# Exploring a nanobody interface with Hfq

The target is Hfq, an RNA-binding protein from Clostridioides difficile.

Target sequence: MKNTVLNLQDLFLNNARKERIPVTIYLVNGVQVKGLVKGFDSYIILIEGDNRQQNMIYKHAVSTIQPGKYINLTNQNQNNNNNNNR

Starting nanobody: EVQLVESGGGLVQPGRSLTLSCAASGFTISDIVMGWYRQAPGKQRELVAAIFRRFPVYADSVKGRFTISRDNAKNSIYLQMNSLRPEDTALYYCAKFRPGPHINLSSKNVDYWGQGTQVTVSS

Modelled complex:
Amino acid sequence: MKNTVLNLQDLFLNNARKERIPVTIYLVNGVQVKGLVKGFDSYIILIEGDNRQQNMIYKHAVSTIQPGKYINLTNQNQNNNNNNNR
Amino acid sequence: EVQLVESGGGLVQPGRSLTLSCAASGFTISDIVMGWYRQAPGKQRELVAAIFRRFPVYADSVKGRFTISRDNAKNSIYLQMNSLRPEDTALYYCAKFRPGPHINLSSKNVDYWGQGTQVTVSS
């Protein structure tokens, strides 16, 4: 698969997942969900919070995603573990 | 009226496979988080797997052995259980979660439960 999906949100989410960087997800209804990104697809972000509480968050409900620390998107998570495509 | 009817439980030997089914009525599962929970004697009900559209979530204890799936045409979800172990022995419940922009997968947020189907893994 060509690397045709240059989606900054997905790059951000994948980096946060791999580096285990906590995020705060702000929903359009004012709710905040904090935790580690465990996975995501086109519709859903899976967040694991305190005491293994898992939350499925619908991407259309997301306002902002804030990392607990800076996430570098310049080279590390261009799907680099798949860059050999093998 | 919402109903969830599980089937497919039984007695099996360790290492074997079993498929659970849950037929839903009174609502359409298409855009609802659905899941499987289990409860062993003396224990609290615990998440086994949940699914929204094509996105599954698994408990760590079952990852790689169990697969949740859905069939929108049959309004049903399934749990394929491979490499079964005695510790998988439990009453397995189908679960419907409340709709919303964010779904906490705690049993406290389950909207409706099925009656359960027993899975017993023993020699």
């Amino acid at each position: 698969m060509k690397n045709t999906v240059l989606n900054l949100q997905d790059l951000f989410l994948n980096n946060a997942r791999k580096e285990r960087i906590p995020v705060t997800i702000y929903l359009v209804n004012g709710v905040q969900v904090k935790g580690l990104v465990k996975g995501f697809d086109s519709y859903i972000i899976l967040i694991e919070g305190d005491n293994r509480q898992q939350n499925m968050i619908y991407k259309h409900a997301v306002s902002t995603i804030q990392p607990g620390k800076y996430i570098n998107l310049t080279n590390q998570n261009q799907n680099n573990n798949n860059n050999n495509n093998r | 009226e919402v109903q969830l009817v599980e089937s497919g439980g039984g007695l099996v030997q360790p290492g074997r496979s079993l498929t659970l089914s849950c037929a839903a009525s009174g609502f359409t599962i298409s855009d609802i988080v659905m899941g499987w929970y289990r409860q062993a004697p003396g224990k609290q009900r615990e998440l086994v797997a949940a699914i929204f559209r094509r996105f599954p979530v698994y408990a760590d204890s079952v990852k790689g052995r169990f697969t949740i799936s859905r069939d929108n045409a049959k309004n049903s979800i399934y749990l394929q259980m491979n490499s079964l172990r005695p510790e998988d022995t439990a009453l397995y419940y189908c679960a419907k979660f409340r709709p919303g922009p964010h779904i906490n997968l705690s049993s406290k947020n389950v909207d409706y439960w099925g009656q359960g189907t027993q899975v017993t893994v023993s020699s």

The site lies mostly on Hfq's strands, including the stretch from Gln54 to Tyr58 and the hydrophobic residues Leu27, Ile44 and Leu46. The nanobody approaches with its three binding loops, CDR1 to CDR3. Numbering is sequential along each chain, and every change is to the nanobody. All structures and outcomes here are computed predictions, with no binding measured.

## Tyr58Ser

What happens when CDR2's Tyr58 becomes serine?

Result: The design is inferior by the score to the starting nanobody. Neither residue keeps a contact with Hfq, yet the binder's Phe55 and Leu105 both lose touch with target Met56. The tyrosine may support the interface indirectly.

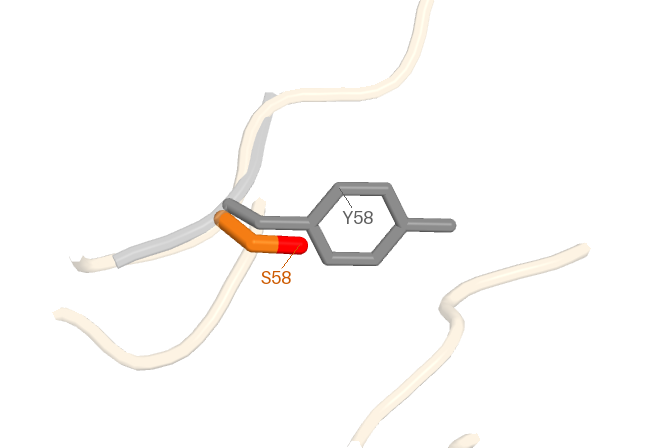
Tyr58Ser, with no target residue near enough to draw; close-ups show old side chains gray, new ones orange and target residues blue. The close-ups each come from a single predicted structure, whose polar contacts are dashed; the description keeps to bonds found in a majority of the models.

## Pro101Leu and Ile103Asn

How does CDR3 respond to leucine at 101 and asparagine at 103?

Result: By the score, this pair is far inferior. Originally, binder Pro101 and Ile103 form backbone hydrogen bonds with target Tyr58 and Met56, as paired strands do. Afterward the nanobody cannot be placed reliably, and this design alone cannot separate the two changes.

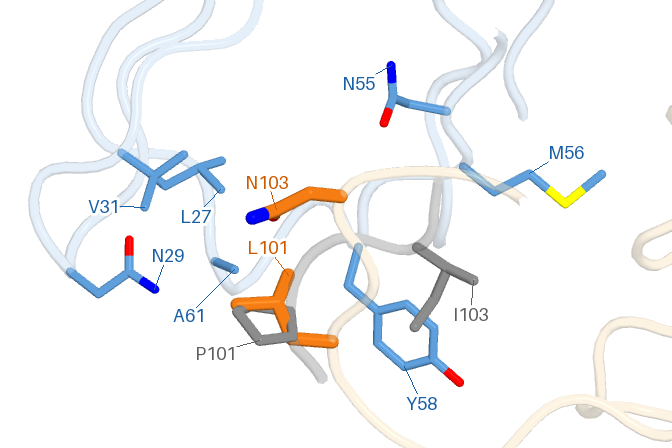
Pro101Leu and Ile103Asn, with target residues including Met56 and Tyr58.

## Val33Ile

What does one extra carbon do at CDR1's Val33?

Result: Isoleucine is inferior by the score. It still meets target Met56, but binder Phe55 and Leu105 lose that residue, and binder Phe52 loses target Tyr58. Despite new contacts elsewhere with target Ala61 and Arg86, the extra bulk may unsettle its neighbours.

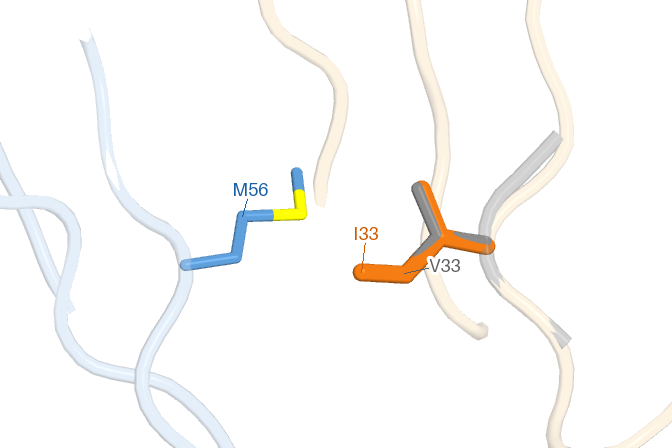
Val33Ile beside target Met56.

## Val33Tyr

And if the same valine becomes tyrosine?

Result: The score rates this design far inferior. Valine rests against target Met56, whereas tyrosine leaves no dependable prediction of the complex. The ring is probably too large for the space.

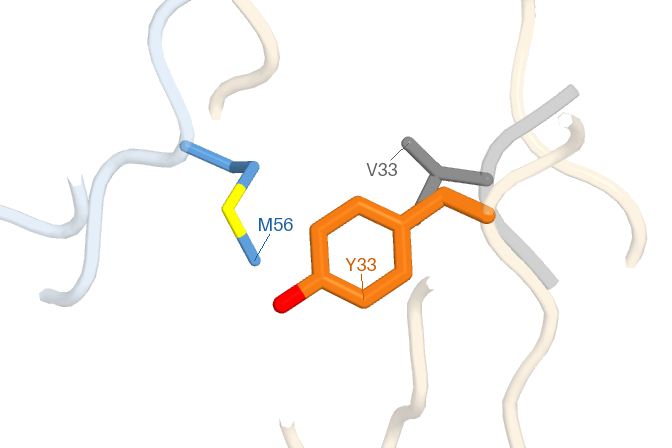
Val33Tyr beside target Met56.

## Ile103Val

What follows from shortening CDR3's Ile103 to valine?

Result: Superior by the score, this design becomes the running best. The backbone hydrogen bond with target Met56 persists, so the contacts do not explain the gain. Valine may keep isoleucine's preference for a strand shape while fitting more easily.

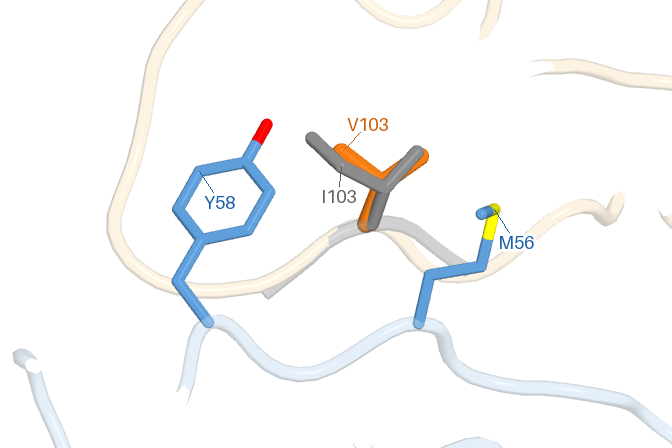
Ile103Val with target Met56 and Tyr58.

## Val33Ile and Phe52His

How does isoleucine at 33 fare alongside histidine at CDR2's position 52?

Result: The pair scores about level with the running best and is not kept. Both positions retain their partners, with Ile33 adding target Tyr58 and His52 adding target Tyr43. Binder Asn104 gains hydrogen bonds to target Asn55, but binder Leu105 loses target Met56, so gains and losses may cancel.

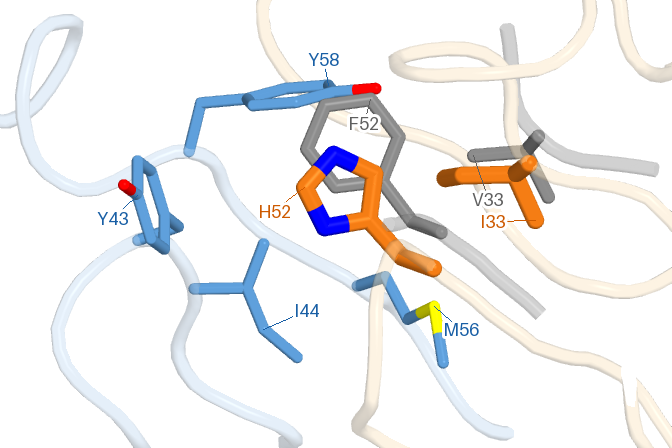
Val33Ile and Phe52His with target Tyr43, Ile44, Met56 and Tyr58.

## Phe52Ala and Ser106Gly

What if Phe52 shrinks to alanine and CDR3's Ser106 to glycine?

Result: Together they are superior by the score and join Val103 in the running best. Phe52 lies against target Ile44 and Tyr58, while alanine meets Ile44 and Met56. Position 106 has no lasting target contact either way, though glycine could let the loop bend more freely. Neither change can be credited alone.

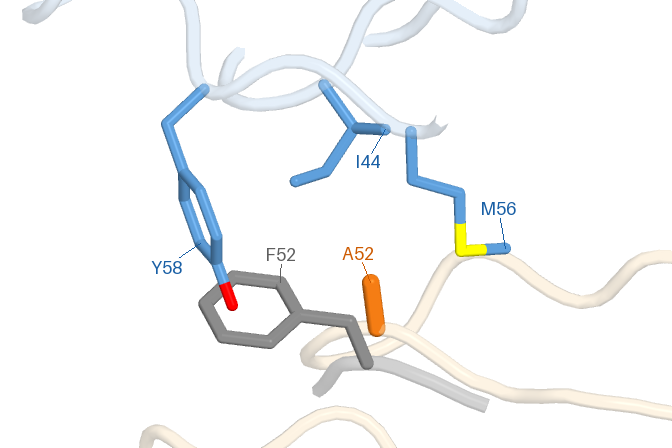
Phe52Ala with target Ile44, Met56 and Tyr58.

## Ala52Phe and Pro56Thr

What comes of restoring Phe52 while replacing CDR2's Pro56 with threonine?

Result: The score is essentially unchanged, and the running best stands. Phenylalanine trades target Met56 for Tyr58, and threonine gives up proline's faint contact with Met56. This suggests that position 52 need not be small.

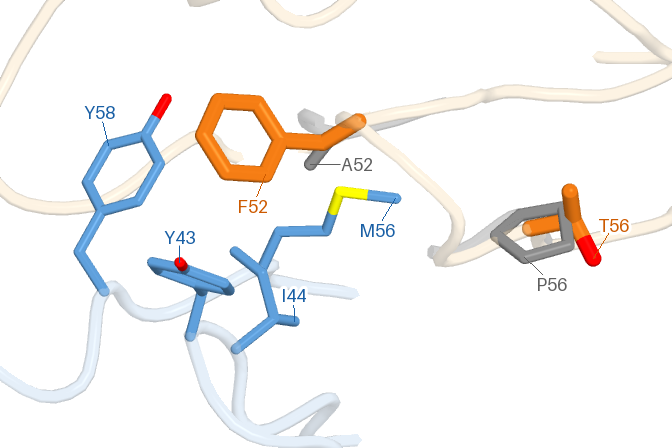
Ala52Phe and Pro56Thr with target Tyr43, Ile44, Met56 and Tyr58.

## Asp31Gly

Does replacing CDR1's Asp31 with glycine matter?

Result: The designs are comparable by the score, so Asp31 stays. A backbone hydrogen bond to target Tyr58 survives, suggesting that the acidic side chain adds little. Extra contacts elsewhere, with target Asn55 and Met56, bring no clear benefit.

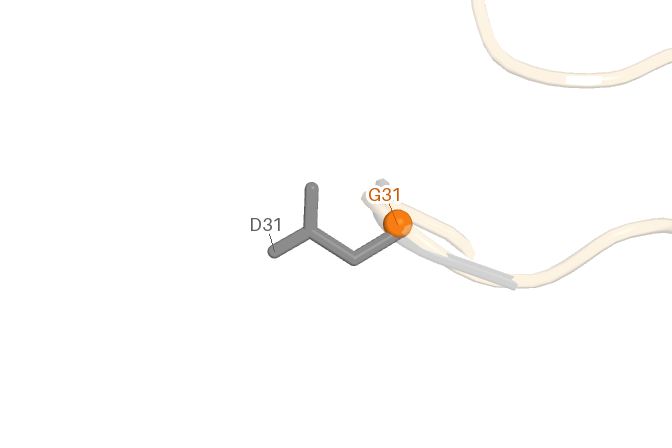
Asp31Gly, with no target residue near enough to draw.

## Arg53Trp

How does tryptophan compare with CDR2's Arg53?

Result: It proves inferior by the score. Both side chains lean on target Tyr43, while binder Asn104 loses a hydrogen bond to target Gln53 and binder Pro101 gains contact with target Leu27. The rigid ring may shift how the nanobody sits.

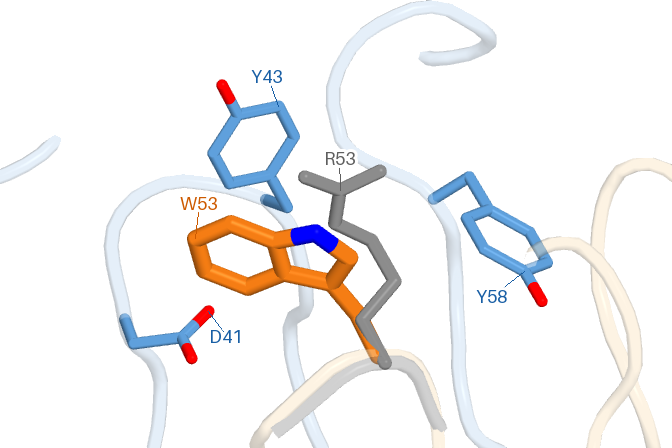
Arg53Trp with target Asp41, Tyr43 and Tyr58.

## His102Val

What is the effect of valine in place of CDR3's His102?

Result: The score marks this design as superior, making it the running best. Histidine touches target Leu27, Val31, Val33 and Ile57, and valine exchanges Val31 for Asn55 in that set. This largely hydrophobic patch plausibly prefers a nonpolar side chain. Binder Phe55 also regains target Met56, and binder Asn104 forms a hydrogen bond with target Asn55.

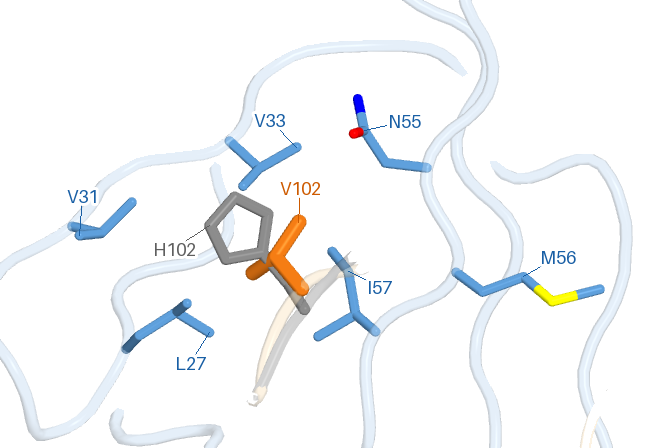
His102Val with target residues including Leu27, Val33, Asn55 and Ile57.

## Arg53Leu

What about leucine instead of Arg53?

Result: It is roughly equal by the score, and arginine remains. Leucine keeps target Tyr43 and also reaches Ile44 and Tyr58, showing that more contacts need not make a better design.

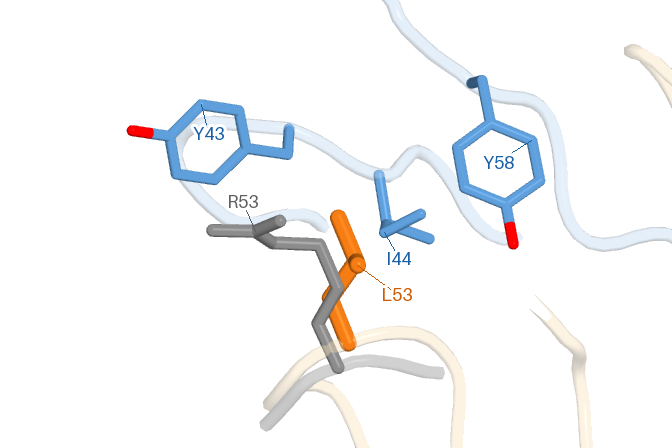
Arg53Leu with target Tyr43, Ile44 and Tyr58.

## Pro101Leu

How does leucine at 101 behave as a single change?

Result: This design about ties with the running best, which keeps proline. Leucine preserves the backbone bond to target Tyr58 and adds contacts with Asn29 and Ala61. That points to Ile103Asn as the likelier cause of the earlier large drop, although the surrounding sequence now differs.

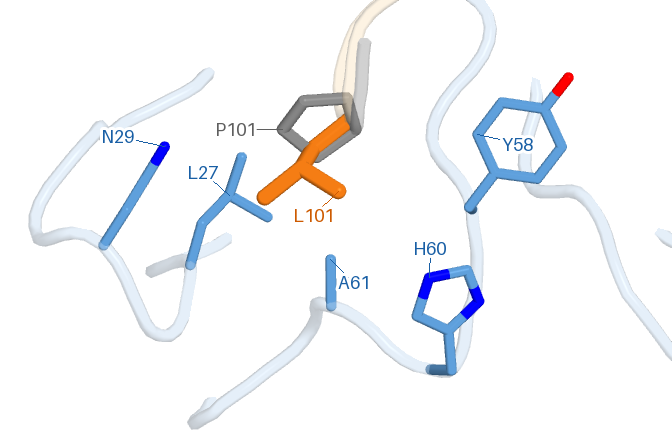
Pro101Leu with target residues including Asn29, Tyr58 and Ala61.

## Val57Leu and Pro101Leu

What if CDR2's Val57 and CDR3's Pro101 both become leucine?

Result: The combination is inferior by the score. Leu101 makes the same contacts as it does alone, while position 57 keeps target Leu46 but swaps Met56 for Gln54. Since Pro101Leu alone is neutral, trading a hydrophobic partner for a polar one at 57 is the probable cost.

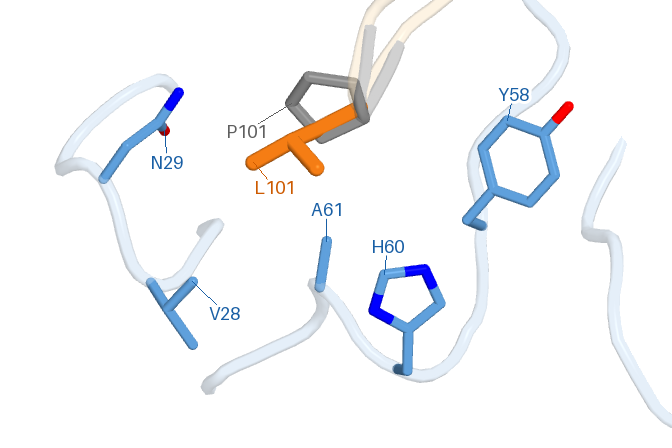
Pro101Leu with target residues including Val28, Asn29, Tyr58 and Ala61.

## Asp31Phe and Pro101Leu

Where does phenylalanine at 31, paired with leucine at 101, leave the design?

Result: By the score, it is inferior to the running best. Like aspartate in this comparison, Phe31 only grazes target Tyr58. Leu101 repeats its contacts, but binder Phe55 loses target Met56. The new ring, finding little to bury itself against, is the likelier burden.

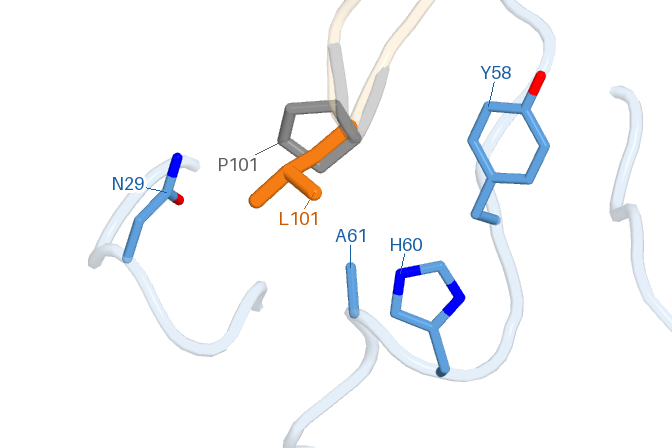
Pro101Leu with target Asn29, Tyr58, His60 and Ala61.

## What Hfq wants from a binder

The overall best design carries Phe52Ala, His102Val, Ile103Val and Ser106Gly. It is far superior to the start by the score, and its interface is predicted with confidence.

Final sequence: EVQLVESGGGLVQPGRSLTLSCAASGFTISDIVMGWYRQAPGKQRELVAAIARRFPVYADSVKGRFTISRDNAKNSIYLQMNSLRPEDTALYYCAKFRPGPVVNLGSKNVDYWGQGTQVTVSS

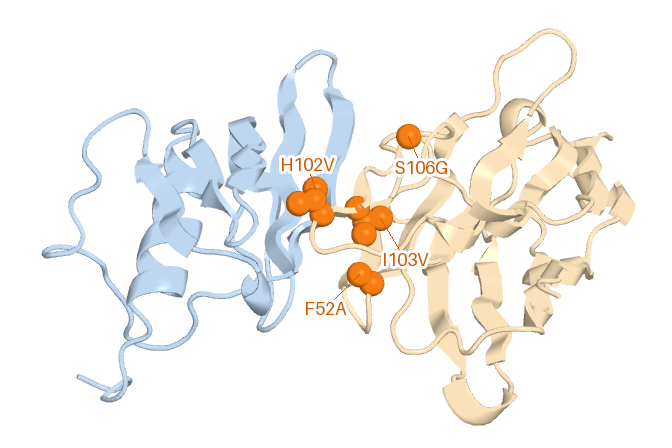
The final complex, with Hfq pale blue, the nanobody pale orange and side chains that differ from the start as orange spheres.

The predictions favor a CDR3 that pairs like a strand, with binder positions 101, 103 and 105 bonding to the backbone of target Tyr58, Met56 and Gln54. Compact, nonpolar valine suits both 102 and 103. Polar contacts complete the modelled site: binder Asn104 bonds to target Gln53 and Asn55, and framework Asp60 forms a salt bridge with target Arg52.

They also favor hydrophobic cover for target Met56, supplied by binder Val33, Ala52, Phe55, Val57 and Leu105, with Phe55 also spanning target Ile44 and Leu46. Ala52 and Gly106 are supported only as a pair, and leucine is tolerated at 53 or 101. The predictions disfavor tyrosine at binder position 33, tryptophan at 53 and serine at 58, and even isoleucine at 33 offers no gain. On the less certain evidence of paired changes, they also discourage asparagine at 103, leucine at 57 and phenylalanine at 31.